The target, a DUF5318 domain-containing protein from Actinomycetota: MKLGLNAAIIGTSAGVDYRLAREATLQAWRGGELSREQVCDAQRELQRNAEFCGSETSRPCPVCERVDLVEVTYVFGPWLPKHGRCVTTAKEMARLAERKSASQGYVVEVCNECGWNHLTRSRAIGG

The starting binder, a nanobody numbered sequentially along its chain: QVQLVESGGGLVQAGGSLRLSCAASGRTFEIKAMGWFRQAPGKERESVAAINLLIGLPHYADSVKGRFTISRDNSKNTVYLQMNSLKPEDTAVYYCAASDSYNINIVGGYVYWGQGTQVTVSS

Predicted starting complex, target first:
């Protein structure tokens, strides 16, 4: 049965800092409410993009402590492909910022060793 | 090819809490986002919350912000909806849905649907 449901635009977060949510997740793991598998659950596509498109940081992985985290930036919007866009250059970011339609940029930290991953921040781009 | 199974529905008093679960099986590599929709009797189905499975990005309907939390467990292909401070107007059949797009704002992108689970909030 095909539902004629309008999958309406769900409200978006703009300019969000995810540090409190990140720490709550880590405390849940340290306290045993979440397993290592649950917090080190980076999907294969995210890990690949972190390897090829990631920006290095000096922050060690909070779970495995074996390597430093990388950050990837994703942009989603109705005019962008359904898989989103991993932004790798300042020129590409500047082009997105010039658009009349606003989009959202999301920075995700990833551990390429153990698969820890979490949103860090978001911000509006363009508009 | 993808099956979605909801659980956790039931009867609860206003102000109470419930936790819904939706487990995906089958060709789960095709799923890029999952979400919860609800339909009360005589009303159109409406979106409640959704999560982008790649980066864990959640979205919420205004009517549930601050009360409901969506989360994921990629290791189990499962999403959860924690519903707190429930109100009688939250009474509905809640459906899990899955999309092949990371952009959860795309109308019609939800191609797989569960059978639904009843949530009843009494005053």
């Amino acid at each position: 049965m095909k539902l004629g449901l309008n999958a309406a635009i769900i409200g978006t977060s703009a300019g969000v800092d995810y540090r409190l949510a990140r720490e709550a997740t880590l405390q849940a793991w340290r306290g045993g409410e979440l397993s290592r598998e649950q917090v080190c659950d980076a999907q294969r596509e995210l890990q690949r993009n972190a390897e090829f498109c990631g920006s290095e940081t000096s922050r060690p992985c909070p779970v495995c402590e074996r390597v430093d985290l990388v950050e990837v930036t994703y942009v989603f919007g109705p005019w962008l492909p359904k898989h989103g866009r991993c932004v790798t250059t300042a020129k590409e970011m500047a082009r997105l910022a010039e658009r009349k339609s606003a989009s959202q940029g999301y920075v995700v930290e990833v551990c390429n060793e153990c698969g820890w991953n979490h949103l860090t921040r978001s911000r509006a781009i363009g508009g | 090819q993808v099956q979605l199974v909801e659980s956790g529905g039931g009867l609860v008093q206003a102000g109470g809490s419930l936790r819904l679960s939706c487990a995906a099986s089958g060709r789960t590599f095709e799923i890029k986002a999952m979400g919860w929709f609800r339909q009360a009797p005589g009303k159109e189905r409406e979106s409640v919350a959704a999560i982008n499975l790649l980066i864990g990005l959640p979205h919420y309907a205004d009517s549930v912000k601050g009360r409901f939390t969506i989360s994921r467990d990629n290791s189990k292909n499962t999403v959860y909806l924690q519903m707190n401070s429930l109100k009688p107007e939250d009474t509905a059949v809640y459906y899990c849905a899955a999309s092949d797009s990371y952009n959860i704002n795309i109308v019609g992108g939800y191609v797989y649907w569960g059978q639904g689970t009843q949530v009843t909030v009494s005053s």

The site combined a strand surface (target Tyr74, Phe76, Tyr106, Val108 and Leu119) with helical Glu45 and Leu46 and loops bearing Asp41, Gln43, Lys82 and His83. From the binder's CDR2, Leu54 lay against Glu45, Leu46 and Tyr74, Ile55 spanned the strand surface, and Leu57 met Tyr106 and Leu119. CDR3 residues 100 to 103 gathered around target Lys82, while the framework reached Asp41. All structures and binding effects described here were computed, and none was measured.

In the first trial, incorporating L57A in CDR2 was predicted to boost affinity greatly. The leucine had touched target Tyr106 and Leu119, whereas alanine met only Tyr106. The pose shifted: binder Leu53 gained a backbone hydrogen bond to target Gln43, and framework Arg72 lost its salt bridge to target Asp41. The smaller side chain may have let the nanobody settle more comfortably. This variant became the working design.

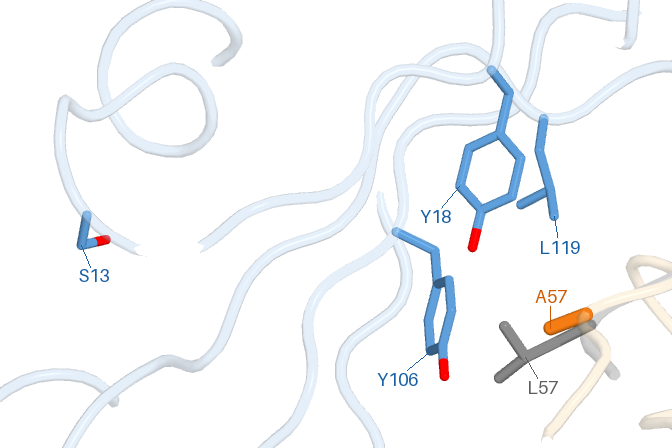
L57A near target Tyr106 and Leu119, with the old side chain gray, the new one orange and target residues blue. Each close-up shows one of several predicted models, with close polar atoms joined by dashes; the text goes by what most predictions agree on, which may be fewer bonds.

The binder bearing A57W, S101F and Y102H was expected to stick far worse than the working design. No reliable pose emerged. Binder Ala57 had touched target Tyr106, while Ser101 and Tyr102 had both met Lys82, the tyrosine also reaching Phe76 and His83. Two much larger side chains may have crowded the interface, although their effects could not be separated from that of the histidine.

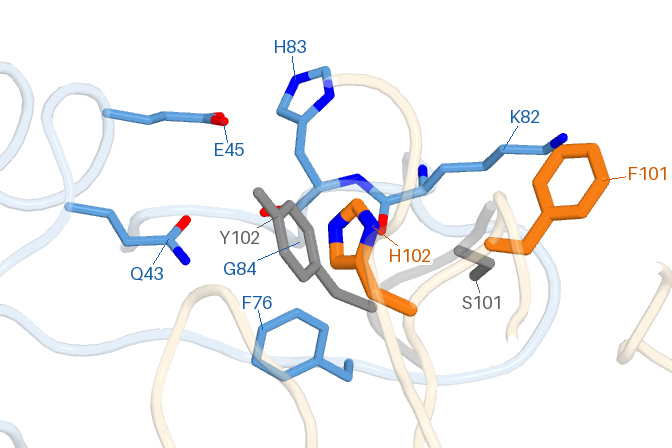
Y102H and S101F laid onto the earlier pose, near target Glu45, Phe76, Lys82 and His83.

The variant with N52Q and L54Q in CDR2 was computed to be strongly affinity-lowering. It could not be placed on the target with confidence. Binder Asn52 had only grazed target Phe76, but Leu54 had nestled against Glu45, Leu46 and Tyr74. A polar amide in that largely hydrophobic setting was a plausible cause, though neither substitution was tried alone.

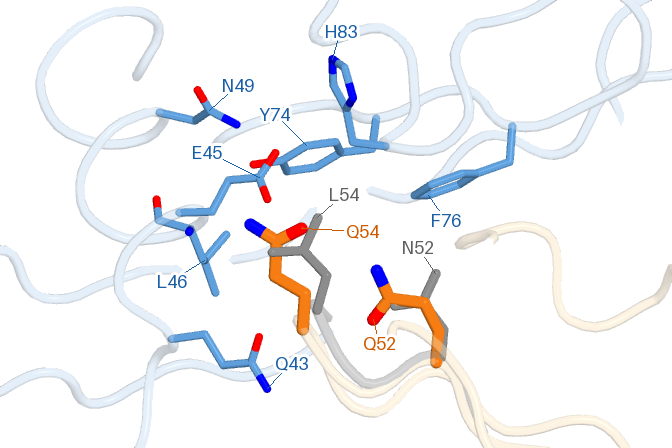
L54Q and N52Q laid onto the earlier pose, near target Glu45, Leu46, Tyr74 and Phe76.

With S101N and N103D adopted in CDR3, the target was predicted to be held more tightly. Binder Asn101 rested against target Lys82 as the serine had. Asp103 stayed beside target Gly77 but lacked the asparagine's hydrogen bond to that backbone and its contact with Phe76. Meanwhile, binder Tyr102 gained packing against target Glu45. Extra negative charge near Lys82 may have helped, but no new salt bridge appeared, and the credit belonged to the pair. Both were carried forward.

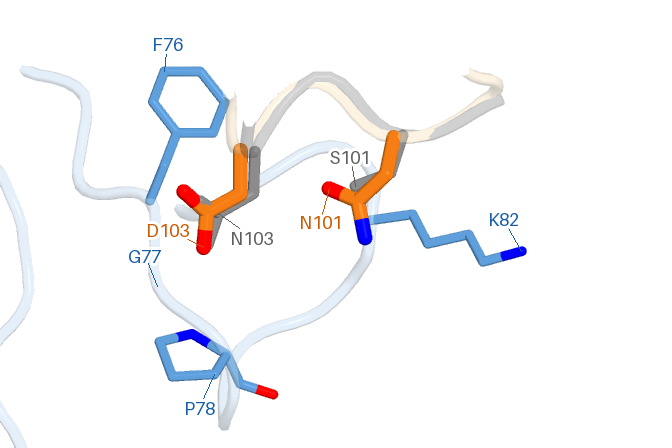
N103D and S101N beside target Phe76, Gly77, Pro78 and Lys82.

N52D with G56T seemed, in the prediction, to hurt binding badly. The variant had no dependable pose. These CDR2 positions had made only glancing contacts, with target Phe76 and Leu119 respectively. A charge beside an aromatic ring could have been costly, as could the loss of a glycine, which permits turns that threonine resists.

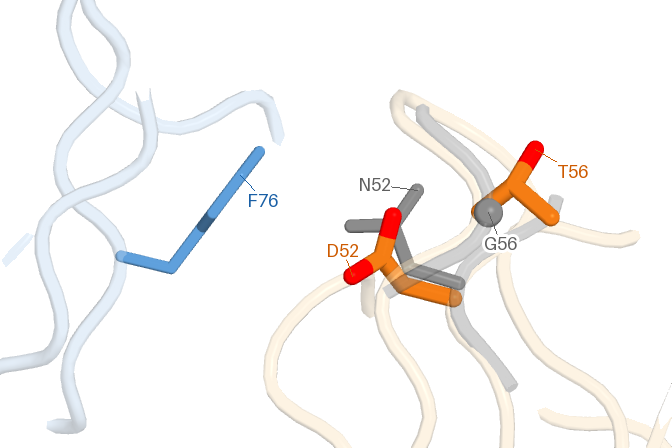
N52D and G56T laid onto the earlier pose, near target Phe76.

Incorporating A57L and I106D was predicted to reduce affinity sharply. The restored leucine reached target Leu119 again, and binder Asp106, replacing a CDR3 isoleucine that had brushed target Pro78, formed a salt bridge with Lys82. However, the pose shifted, binder Asp100 lost its own bridge to that lysine, and binder Tyr102 lost both its backbone bond to Lys82 and its contact with Phe76. The new ion pair thus came with the loss of established interactions.

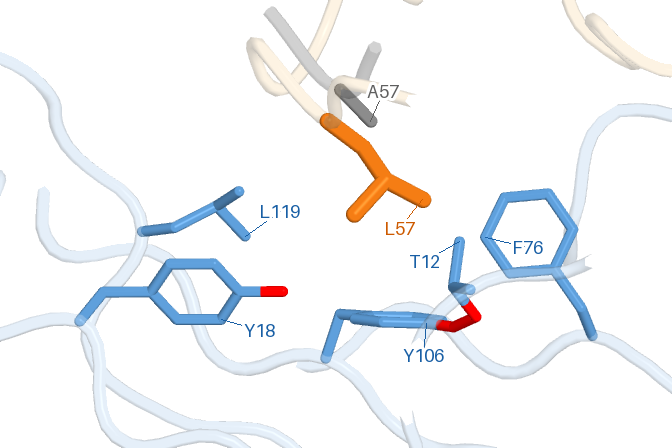
A57L near target Phe76, Tyr106 and Leu119.

The binder bearing A57V and I106L was modelled as sticking much less well than the working design. Valine added target Leu119 to the alanine's contact with Tyr106. Binder Leu106 found no lasting partner, and Asp103 came away from target Gly77. The result fitted a preference for a small residue at binder position 57, though I106L may have contributed.

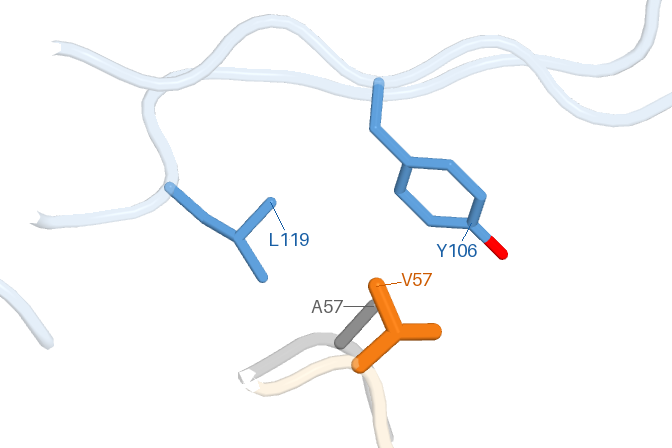
A57V beside target Tyr106 and Leu119.

The variant combining L53F, L54Q and I55A was computed to be severely affinity-lowering. Its position on the target was left unresolved. Binder Leu53 had been marginal, near target Gln43, but Leu54 and Ile55 had formed the hydrophobic center of the interface. Making one polar and shortening the other probably removed much of the cover over target Tyr74 and its neighbors.

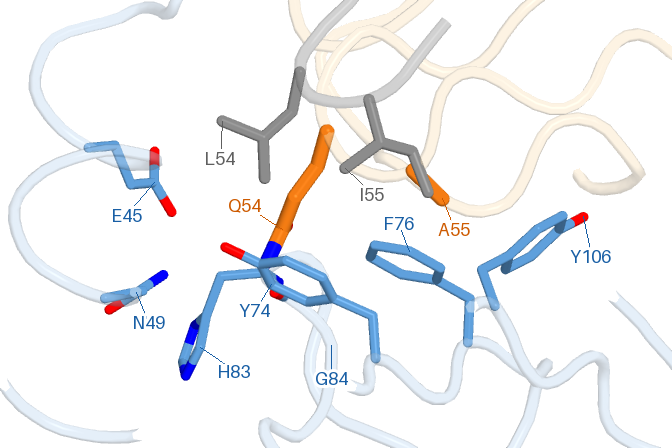
I55A and L54Q laid onto the earlier pose, near target Glu45, Tyr74, Phe76 and Tyr106.

With V111I in CDR3, the target was expected to be held about equally tightly. Neither valine nor isoleucine made a persistent contact with the target, so the extra methylene had little apparent opportunity to matter. The working design kept its valine.

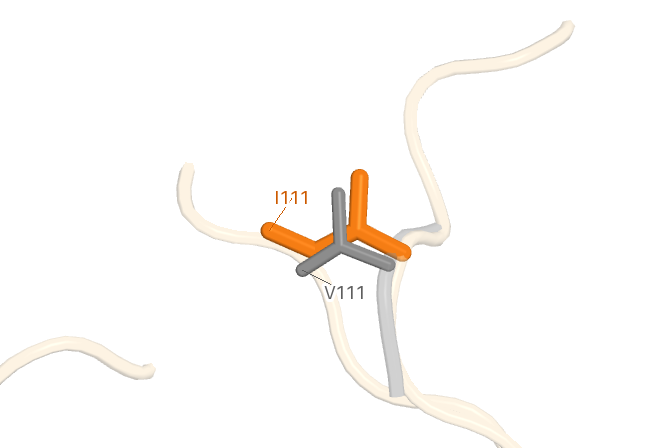
V111I, with no target residue close enough to be drawn.

F29D in CDR1 seemed to hurt predicted binding. Neither side chain engaged the target steadily, and binder Asp103 even gained a hydrogen bond to the backbone of target Gly77, so the contacts did not explain the decline. Phenylalanine here often supports the CDR1 loop from within, a role that aspartate would fill poorly.

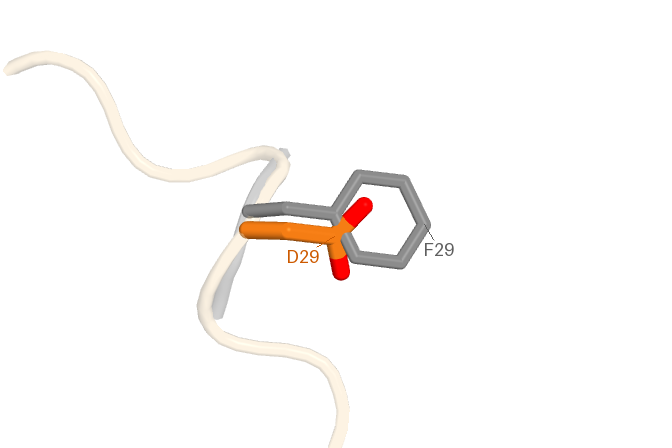
F29D, with no target residue within drawing range.

Incorporating A57I alone was predicted to reduce affinity greatly. Isoleucine touched target Phe76 and Leu119 as well as Tyr106, but binder Asp103 lost its contact with target Gly77, as it had in the valine variant. This trial isolated position 57 and suggested that bulk there hindered the seating of the rest of the binder, despite adding hydrophobic contact locally.

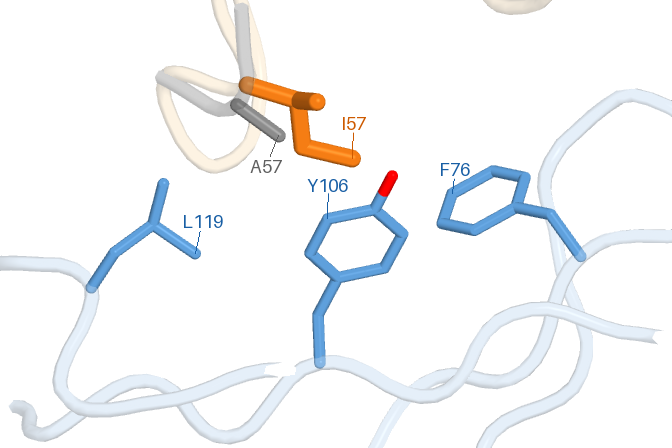
A57I against target Phe76, Tyr106 and Leu119.

The binder bearing L54M, I55Y and I106V was expected to stick far worse than the working design. No convincing pose was found. The branched side chains at binder positions 54 and 55 had fitted around target Tyr74, and a flexible methionine and a broad tyrosine may have been the wrong shapes, although both retained hydrophobic character. The simultaneous shortening of binder Ile106, near target Pro78, left the cause uncertain.

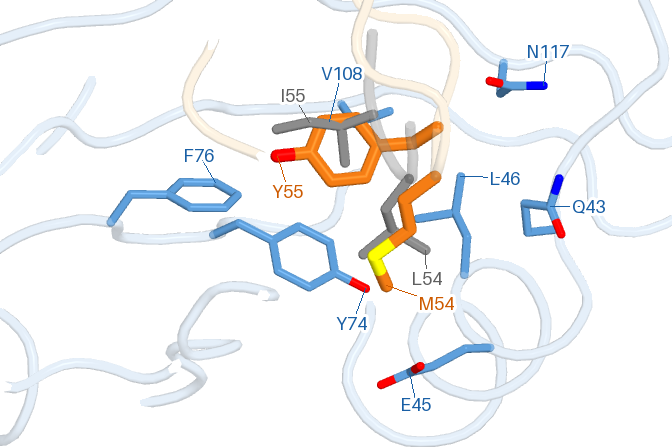
I55Y and L54M near target Leu46, Tyr74, Phe76 and Val108.

Variant Y102K, in CDR3, was computed to be strongly affinity-lowering. The tyrosine had hydrogen-bonded to target Glu45 and lain against Glu45, Phe76 and His83. Lysine formed a salt bridge with Glu45 and kept the Phe76 and His83 contacts and the backbone bond to Lys82, but the pose shifted. A flexible, charged chain probably filled this space less well than a rigid ring with a hydroxyl at its tip.

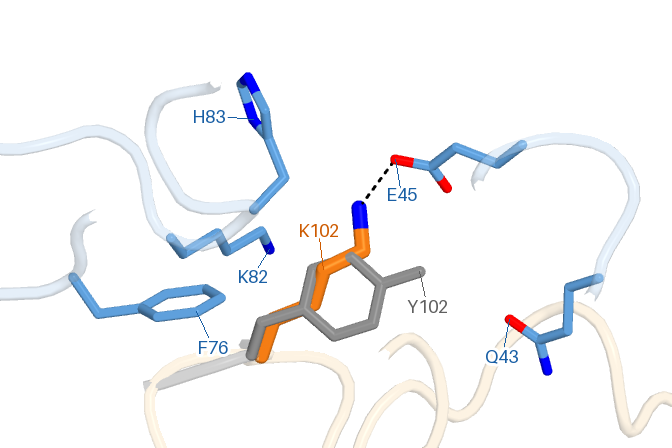
Y102K among target Glu45, Phe76, Lys82 and His83.

With N52M and A57M in CDR2, the target was predicted to be held much more weakly. Binder Met52 pressed against target Phe76, which asparagine had only skimmed, and Met57 kept the Tyr106 contact. In CDR3, however, Asp100 and Asn101 lost their interactions with target Lys82, while framework Asp73 came close to the like-charged target Asp41. Added bulk in CDR2 again appeared to disturb contacts elsewhere.

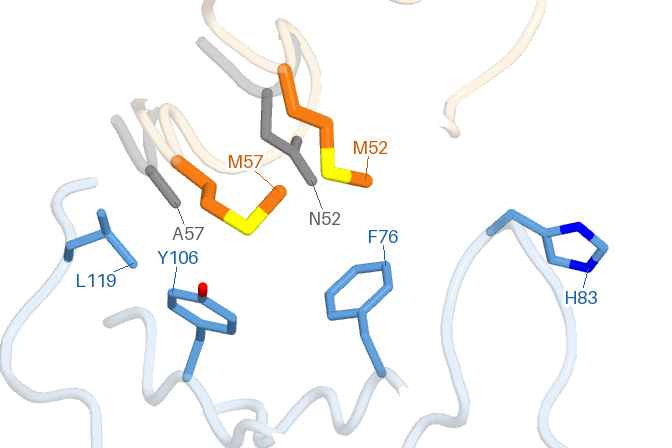
A57M and N52M near target Phe76, Tyr106 and Leu119.

P58T, G108S and V111I together seemed to help predicted binding. Binder Pro58, in CDR2, had brushed target Leu119, but none of the new residues touched the target steadily. The gains lay elsewhere: binder Lys32 met target His83, Asn74 hydrogen-bonded to target Asp41, and Asp103 bonded to the backbone of target Gly77. An indirect effect on loop shape was plausible. Since V111I alone had changed little, P58T or G108S probably mattered more. All three entered the working design.

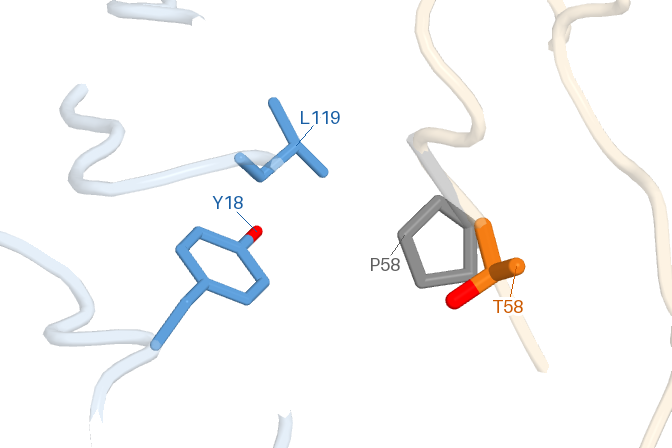
P58T near target Tyr18 and Leu119.

Incorporating L53F and Y102H was predicted to reduce affinity steeply. Binder Phe53 kept the leucine's backbone hydrogen bond to target Gln43. His102 retained target Phe76, His83 and the backbone bond to Lys82, but lost both the hydrogen bond and the packing that tyrosine had made with Glu45. Binder Ile55 also slipped from target Val108. The shorter ring probably could not reach Glu45, although L53F may have shared responsibility.

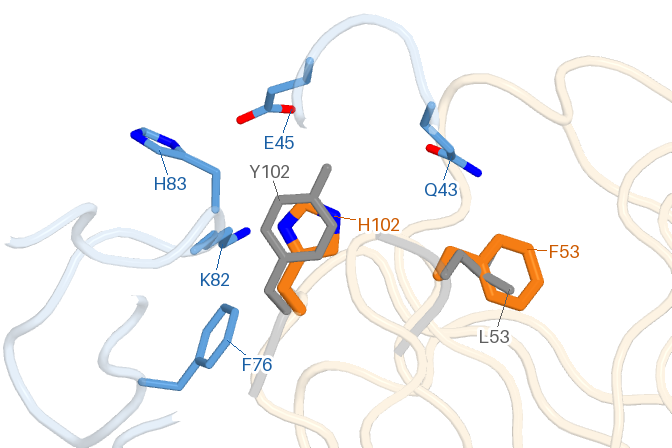
Y102H and L53F near target Gln43, Glu45, Phe76 and His83.

The best design overall carried L57A, P58T, S101N, N103D, G108S and V111I. Its interface was modelled with confidence, and it was predicted to bind far better than the starting nanobody.

Its sequence: QVQLVESGGGLVQAGGSLRLSCAASGRTFEIKAMGWFRQAPGKERESVAAINLLIGATHYADSVKGRFTISRDNSKNTVYLQMNSLKPEDTAVYYCAASDNYDINIVSGYIYWGQGTQVTVSS

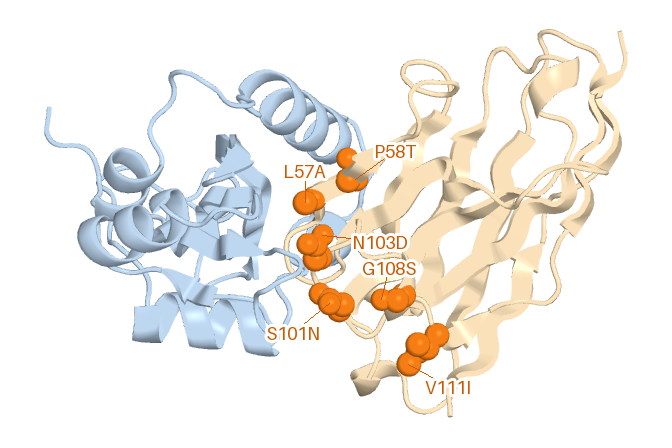
The final complex, with the target pale blue, the binder pale orange and side chains that differ from the start as orange spheres.

For this target, the predictions favored branched aliphatic side chains at binder positions 54 and 55, with leucine against target Glu45, Leu46 and Tyr74 and isoleucine across the strand surface, although these were only ever changed alongside other residues. Beside them, position 57 was best left as a small alanine against target Tyr106. In CDR3, they favored tyrosine at 102 to join target Glu45, Phe76 and His83, aspartate at 100 to pair with Lys82, and the polar combination of Asn101 and Asp103 along the Gly77 to Lys82 loop. Framework Asn74 supplied hydrogen bonds to target Asp41, and the combination of Thr58, Ser108 and Ile111 appeared to help indirectly.

The predictions argued against bulk at binder position 57, against replacing Tyr102 or Phe29 with a charged residue and, less directly, against altering Asn52 or Gly56. Added hydrophobic contacts and new salt bridges were not enough when CDR2 and CDR3 no longer sat well on the target together.